# Shaping a nanobody against a bacterial DUF1616 protein

The surface this nanobody covers is built mainly from strands of a bacterial DUF1616 domain-containing protein, with loops at its margins. It mixes hydrophobic side chains, charges and exposed backbone.

Target sequence: MGILNEDKKAEDYPTRAAVNDTISFYVTVGNHLKRDLSFQVQVKRGNKDTKLAPDVPTNGSLDFIVGNFTISNREDWISQKLNISFSQIGENQIIITELWQIKNNIPEFYTKLWVRLNITN

Starting nanobody: QVQLVESGGGLVQAGGSLRLSCAASGYTSGTYYMGWYRQAPGKERELVAGINVDVGLTYYADSVKGRFTISRDNAKNTVYLQMNSLKPEDTAVYYCAAQQLRKDLIRYWGQGTQVTVSS

The predicted pose of the binder on its target:
């Protein structure tokens, strides 16, 4: 799993944005499980109080879900352009991407990535 | 192209119930999720309940699990949010949204309906 900036690079993520400005990004998923991978991506907002403990979903505020998708072994997937904005000023705001596997029509948390930024006027 | 019309908001006492409705019309081809969002003053907009329109898979925010139920009438392109055991912290503007998957992820929004839960 990866997060790409609006230029589709895994670098130079925005460190600040204005209130209500659109932040564009992409999510990538590679399947190396030697079987089909069915999944969804959950996009959340976090802040300074958000728990980012390993191996568990965050308590961030869910904004949208992308999926469900199925990719074959050794396939890579890149999302459509995803947009998120923040309506509240604050330091240590977080864009969170969570990968959830779909097993028997049930989403199961797999992993997460995140990007921190400050939201200003 | 997609038009969403919400109804069912209002004022209710804590512990009470409300049922929100969202009727979708216009060009709805390609819609794969419908959901209810809420935004309270000073907070970020959040998805509280969603439904995958193809397979009926539902999603709930932790804060509403067990109290809110999303359902869909396939024949009418209408989603409902049954809100039970309402709390003052559920006070917000509630928005219906429909998601389409094109070149970009596209969300269509209703105008919003106010839900106020008095203590």
């Amino acid at each position: 799993m990866g997060i790409l900036n609006e230029d589709k690079k895994a670098e130079d993520y925005p460190t600040r944005a204005a209130v209500n400005d659109t932040i564009s990004f992409y999510v990538t998923v590679g399947n190396h499980l030697k079987r089909d991978l069915s999944f969804q991506v959950q996009v959340k907002r976090g802040n300074k109080d958000t728990k980012l403990a390993p191996d568990v979903p965050t308590n961030g505020s869910l904004d949208f879900i992308v999926g469900n998708f199925t990719i074959s072994n050794r396939e890579d997937w890149i999302s459509q352009k995803l947009n998120i904005s923040f309506s509240q000023i604050g330091e240590n705001q977080i864009i969170i991407t969570e990968l959830w596997q779909i097993k028997n029509n049930i989403p199961e948390f797999y992993t997460k990535l995140w990007v921190r930024l400050n939201i200003t006027n | 192209q997609v038009q969403l019309v919400e109804s069912g908001g209002g004022l209710v006492q804590a512990g009470g119930s409300l049922r929100l409705s969202c009727a979708a019309s216009g060009y709805t081809s390609g819609t794969y999720y419908m959901g209810w969002y809420r935004q309270a003053p000073g907070k970020e907009r959040e998805l509280v309940a969603g439904i995958n329109v193809d397979v009926g898979l539902t999603y709930y925010a932790d804060s509403v699990k067990g109290r809110f139920t999303i359902s869909r009438d396939n024949a009418k392109n209408t989603v409902y949010l049954q809100m039970n055991s309402l709390k003052p912290e559920d006070t917000a503007v509630y928005y219906c949204a429909a998601q389409q998957l094109r070149k970009d992820l596209i969300r269509y929004w209703g105008q919003g309906t106010q839900v106020t839960v008095s203590s």

Residues are numbered sequentially along each chain, not by an antibody scheme. Every structure and outcome here is computed; nothing is measured. Each variant is built from and compared with the parent, the best design so far.

## 1. Position 101

Q: Is the binder predicted to bind better with L to V at position 101?

A: No, about the same, so the parent stays. In CDR3, leucine touches target F69 and Q80, while the shorter valine reaches only Q80. Binder Y32 also loses a hydrogen bond, apparently at little cost.

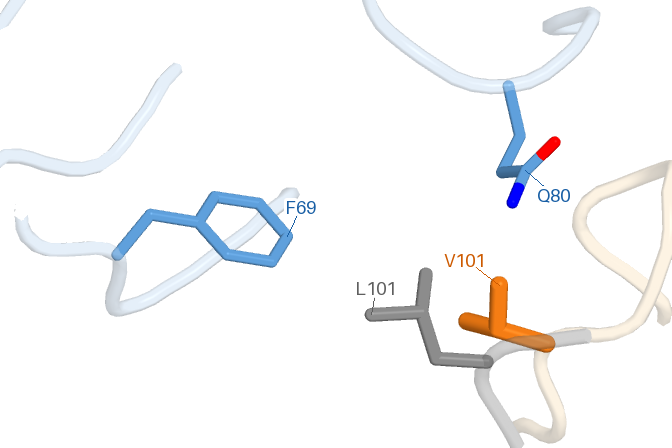
L to V at position 101 beside target F69 and Q80, with the old side chain gray, the new orange and target residues blue. Each close-up shows one of several predicted models, with close polar atoms joined by dashes; the text counts only contacts that most of the models share.

## 2. Positions 33 and 59

Q: Is the predicted effect on affinity of Y to G at position 33, with Y to F at position 59, positive, negative or null?

A: Negative; neither is kept. Glycine gives up CDR1's packing against target I65, while phenylalanine in CDR2 preserves the tyrosine's contacts with target L62 and I65. The missing ring is the likelier cause, though neither replacement is isolated.

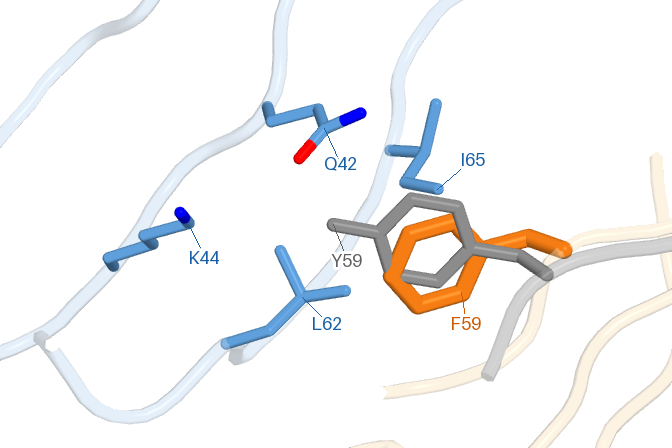
Y to F at position 59, near target L62 and I65.

## 3. Position 57

Q: Is modelled binding diminished by L to D at position 57?

A: Yes, greatly, and the variant is dropped. The CDR2 leucine rests on target P107; with aspartate, no reliable complex emerges. A short, charged side chain probably suits this nonpolar contact poorly.

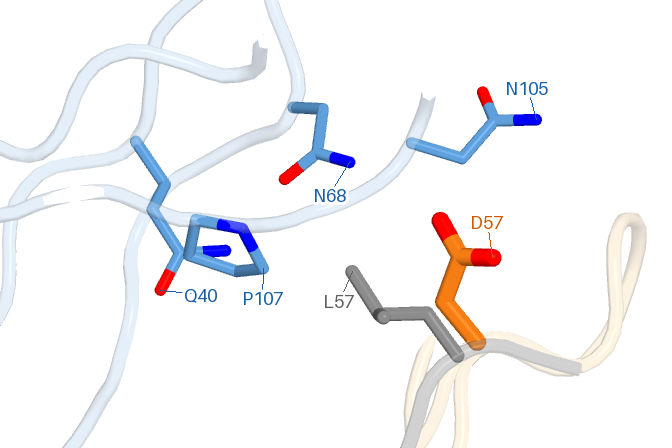
L to D at position 57, near target N105 and P107.

## 4. Positions 59 and 103

Q: Y to L at position 59 with K to N at position 103: keep or toss?

A: Toss; predicted binding worsens sharply, and the binder's placement becomes uncertain. Binder Y59 covers target L62 and I65, whereas binder K103 only grazes target Q80 and K81. Losing the tyrosine may matter more, but the effects cannot be separated.

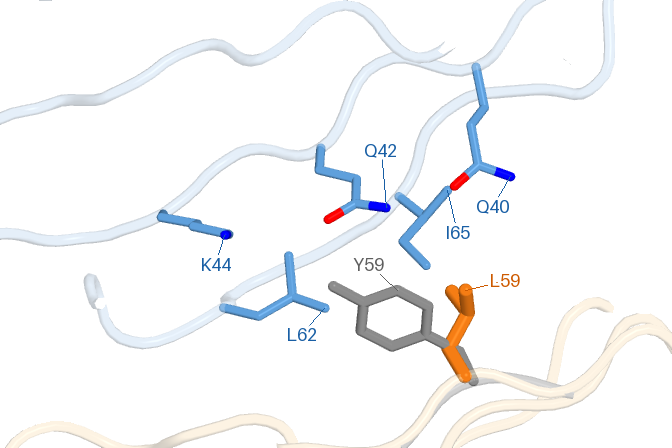
Y to L at position 59, overlaid on the parent's pose near target L62 and I65.

## 5. Position 33

Q: Is the binder expected to bind better with Y to E at position 33?

A: No, far worse, so tyrosine stays. Its ring lies against target I65, and the glutamate variant has no convincing docked position. Charge is presumably a poor substitute for that hydrophobic cover.

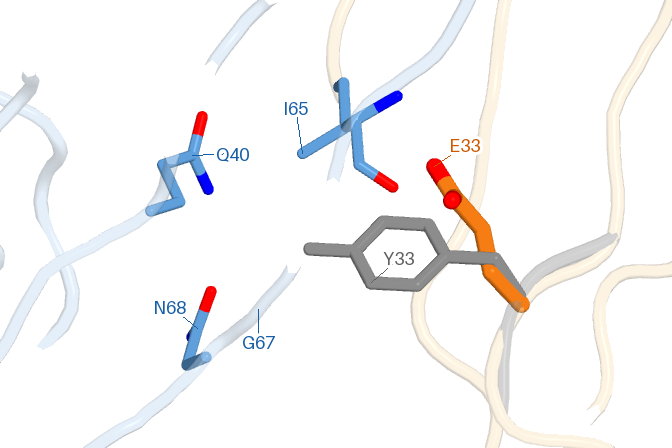
Y to E at position 33, overlaid on the parent's pose near target I65 and G67.

## 6. Positions 104 and 105

Q: What is the predicted effect on affinity of D to S at position 104 with L to I at position 105?

A: Positive; this becomes the parent. Serine keeps the aspartate's contact with target K81, and isoleucine adds target V66 to the leucine's F64 and L82. Binder K103 gains a backbone-to-backbone hydrogen bond with target K81, suggesting that CDR3 sits better along that strand.

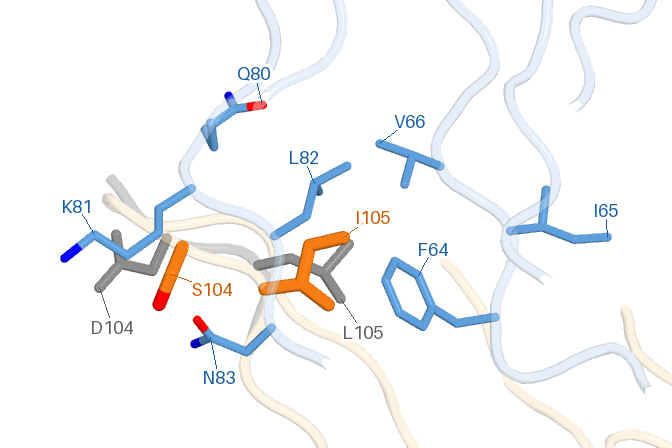
D to S at position 104 and L to I at position 105, near target F64, V66, K81 and L82.

## 7. Position 59

Q: Does Y to I at position 59 diminish predicted binding?

A: Yes, severely; the parent stands. Isoleucine holds target I65 but loses L62. Farther away, binder N52 loses its hydrogen bond to target G67, and binder K103 and S104 let go of target K81. The branched side chain may unsettle the wider fit.

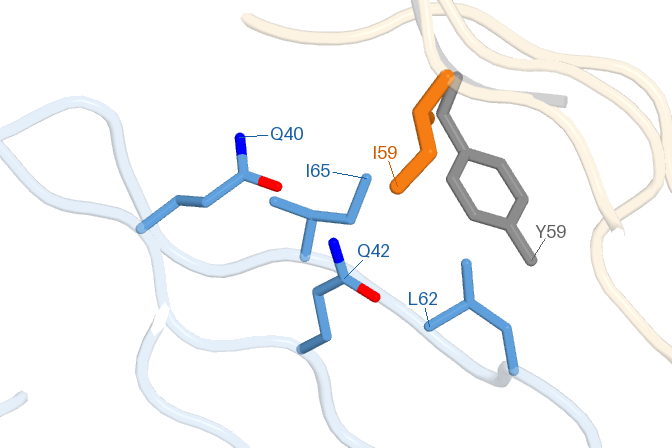
Y to I at position 59, near target L62 and I65.

## 8. Position 57

Q: L to M at position 57: keep or toss?

A: Keep; predicted binding improves, giving a new parent. Leucine touches target N105 and P107, while methionine touches N105 and I102. Its longer, flexible chain plausibly reaches hydrophobic surface that leucine misses.

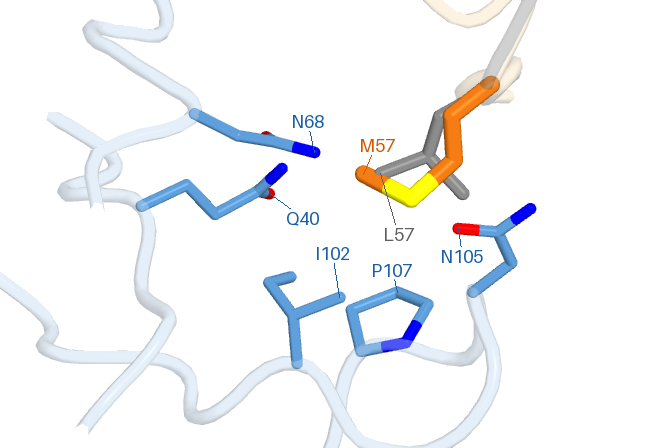
L to M at position 57, near target I102, N105 and P107.

## 9. Position 32

Q: Is binding predicted to be better with R to replace Y, that is, Y to R at position 32?

A: No, worse, so tyrosine remains. In CDR1 it hydrogen-bonds to the backbone of target I65, whereas arginine finds no lasting contact. Binder M57 picks up target P107, apparently without compensating.

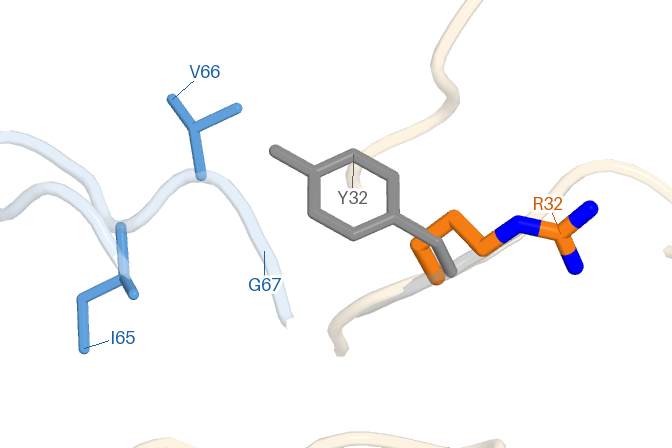
Y to R at position 32, near target I65, V66 and G67.

## 10. Position 104

Q: Is the computed effect of S to D at position 104 on affinity positive, negative or null?

A: Strongly negative; serine stays. It lies against target K81, and restoring aspartate leaves no dependable pose, despite the opposite charges. The starting design accommodates aspartate, so the penalty may depend on the other replacements made since.

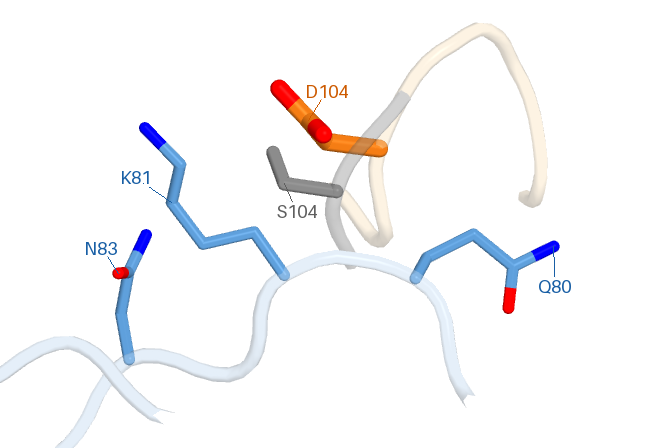
S to D at position 104, near target Q80, K81 and N83.

## 11. Positions 59 and 105

Q: Is predicted binding diminished by Y to N at position 59 with I to L at position 105?

A: No, it is enhanced, and both carry forward. Asparagine keeps target I65 and trades L62 packing for a hydrogen bond to target Q40. Leucine gives up target V66 but retains F64, L82 and the backbone bond to K81. The new polar contact may help, though neither replacement is tested alone.

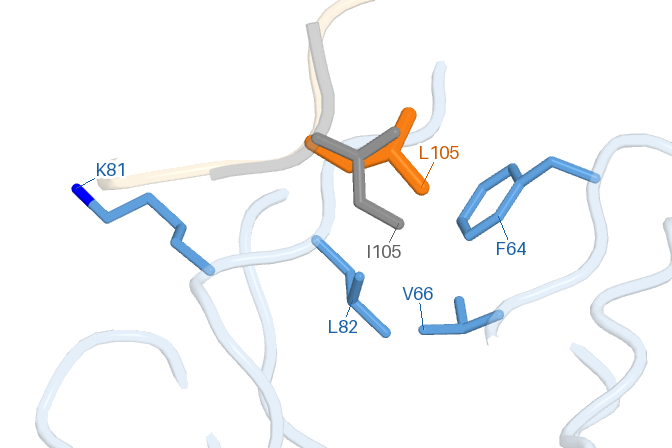
I to L at position 105, near target F64, V66, K81 and L82.

## 12. Position 55

Q: V to T at position 55: keep or toss?

A: Either; predicted binding is essentially unaffected, and the parent stays. The CDR2 valine only brushes target N68 and N105. With threonine, the binder's backbone hydrogen-bonds to target N105, to no evident advantage.

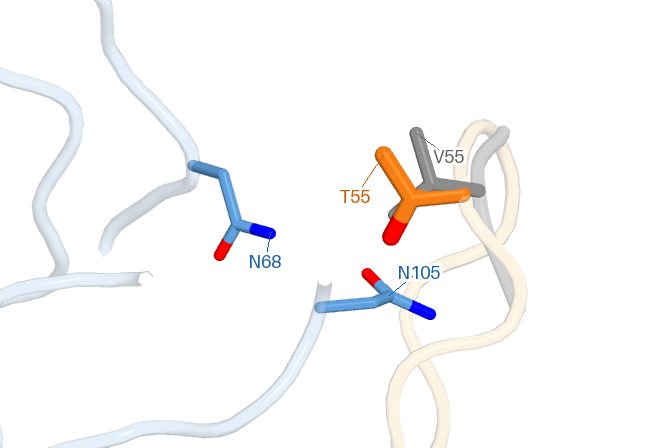
V to T at position 55, near target N68 and N105.

## 13. Position 99

Q: Is the binder modelled to bind better with Q to L at position 99?

A: Yes, better, making this the parent. The CDR3 glutamine hydrogen-bonds to the backbone of target I65, while leucine scarcely meets F64 and I65. The benefit seems indirect: binder L105 and R107 gain hydrogen bonds with target N83, and binder Y32 shifts from target G67 to V66. Binder L101 leaves target F69, and R107 loses its bond to target D63's backbone.

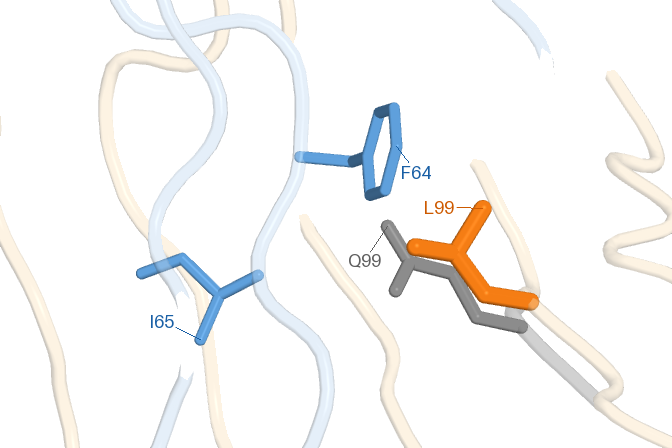
Q to L at position 99, near target F64 and I65.

## 14. Position 32

Q: What effect is Y to N at position 32 expected to have on affinity?

A: A negative one; it is discarded. Tyrosine bonds to target I65's backbone and packs against V66, while asparagine sustains neither contact. Since the long arginine also loses contact, the ring's shape probably matters as well as reach.

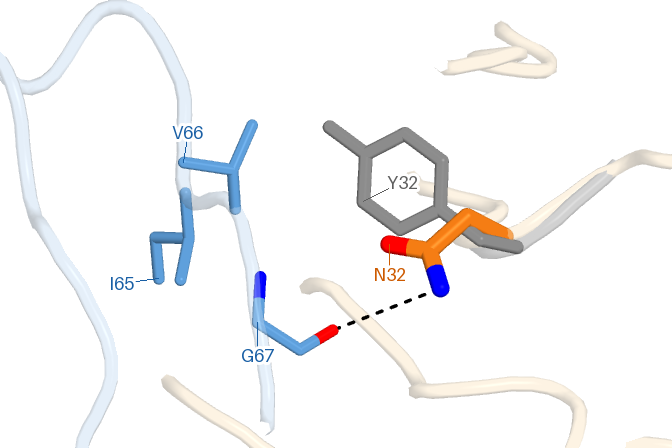
Y to N at position 32, near target I65, V66 and G67.

## 15. Position 105

Q: Is computed binding diminished in the variant with L to K at position 105?

A: Yes, drastically, so leucine stays. It nestles against target F64 and L82 while its backbone bonds to K81 and N83. Lysine yields no trustworthy pose, probably because it brings charge into a hydrophobic patch.

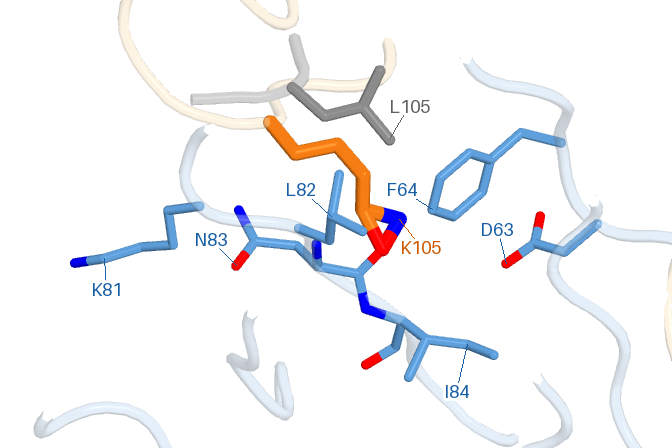
L to K at position 105, near target F64, K81, L82 and N83.

## 16. Positions 99 and 107

Q: L to E at position 99 with R to K at position 107: keep or toss?

A: Toss; predicted binding worsens greatly, with no well-defined complex. Binder R107 forms a salt bridge with target D63, lies on F64 and bonds to N83's backbone. Lysine may not manage all these roles, and glutamate puts charge near target F64 and I65; either could be responsible.

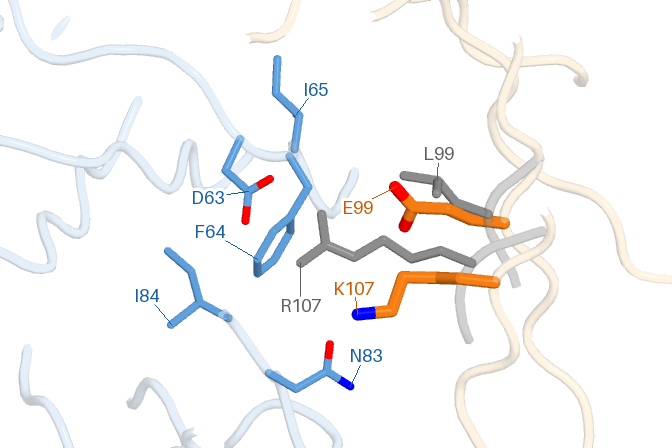
L to E at position 99 and R to K at position 107, overlaid on the parent's pose near target D63, F64, I65 and N83.

## 17. Positions 59 and 102

Q: Is the binder predicted to bind better with N to I at position 59 and R to T at position 102?

A: No, worse; the parent is retained. Isoleucine packs against target Q42, L62 and I65 but forfeits the hydrogen bond to Q40. Position 102 only skims target Q80 with either residue. Isoleucine's earlier poor showing makes it the likelier cause.

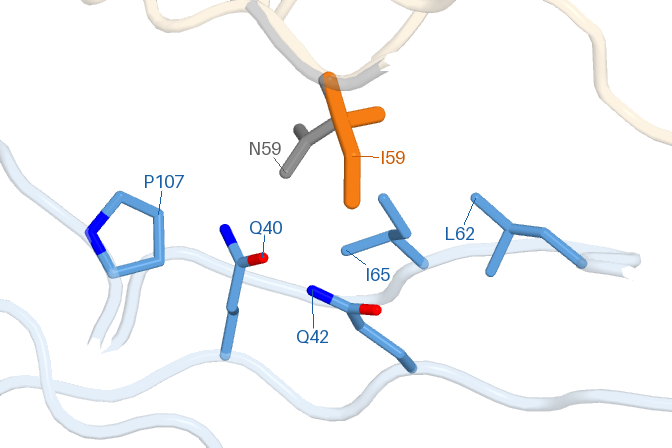
N to I at position 59, near target Q40, Q42, L62 and I65.

## What this target wants

The best design is variant 13, predicted to bind far better than the start, with a confidently modelled interface. It differs at binder M57, N59, L99 and S104.

Final sequence: QVQLVESGGGLVQAGGSLRLSCAASGYTSGTYYMGWYRQAPGKERELVAGINVDVGMTNYADSVKGRFTISRDNAKNTVYLQMNSLKPEDTAVYYCAALQLRKSLIRYWGQGTQVTVSS

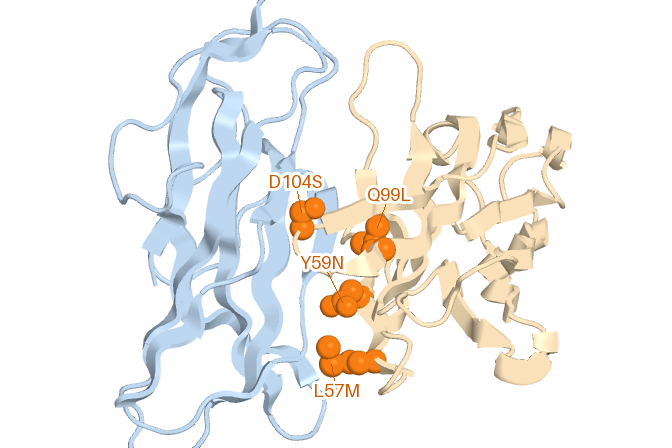
The final complex, with the target pale blue, the binder pale orange and side chains that differ from the start as orange spheres.

The predictions favor covering the target strand from L62 to V66, with tyrosines at binder positions 32 and 33 and leucine or isoleucine at 105, which also meets target L82. Binder R107 pairs with target D63, while CDR3's backbone bonds along target K81 to N83. Framework contacts, never varied here, complete the interface: binder Y37 with target D63, L47 with L62 and I65, and E44 with R45 and the F86 to Q88 loop.

They also favor flexible, hydrophobic methionine at binder position 57, leucine at 99, small neutral serine at 104 and, alongside L105, asparagine at 59 facing target Q40. Positions 55 and 101 tolerate the conservative replacements tried. The predictions argue against losing either CDR1 tyrosine, placing isoleucine at 59, and introducing charge at 33, 57, 104 or 105.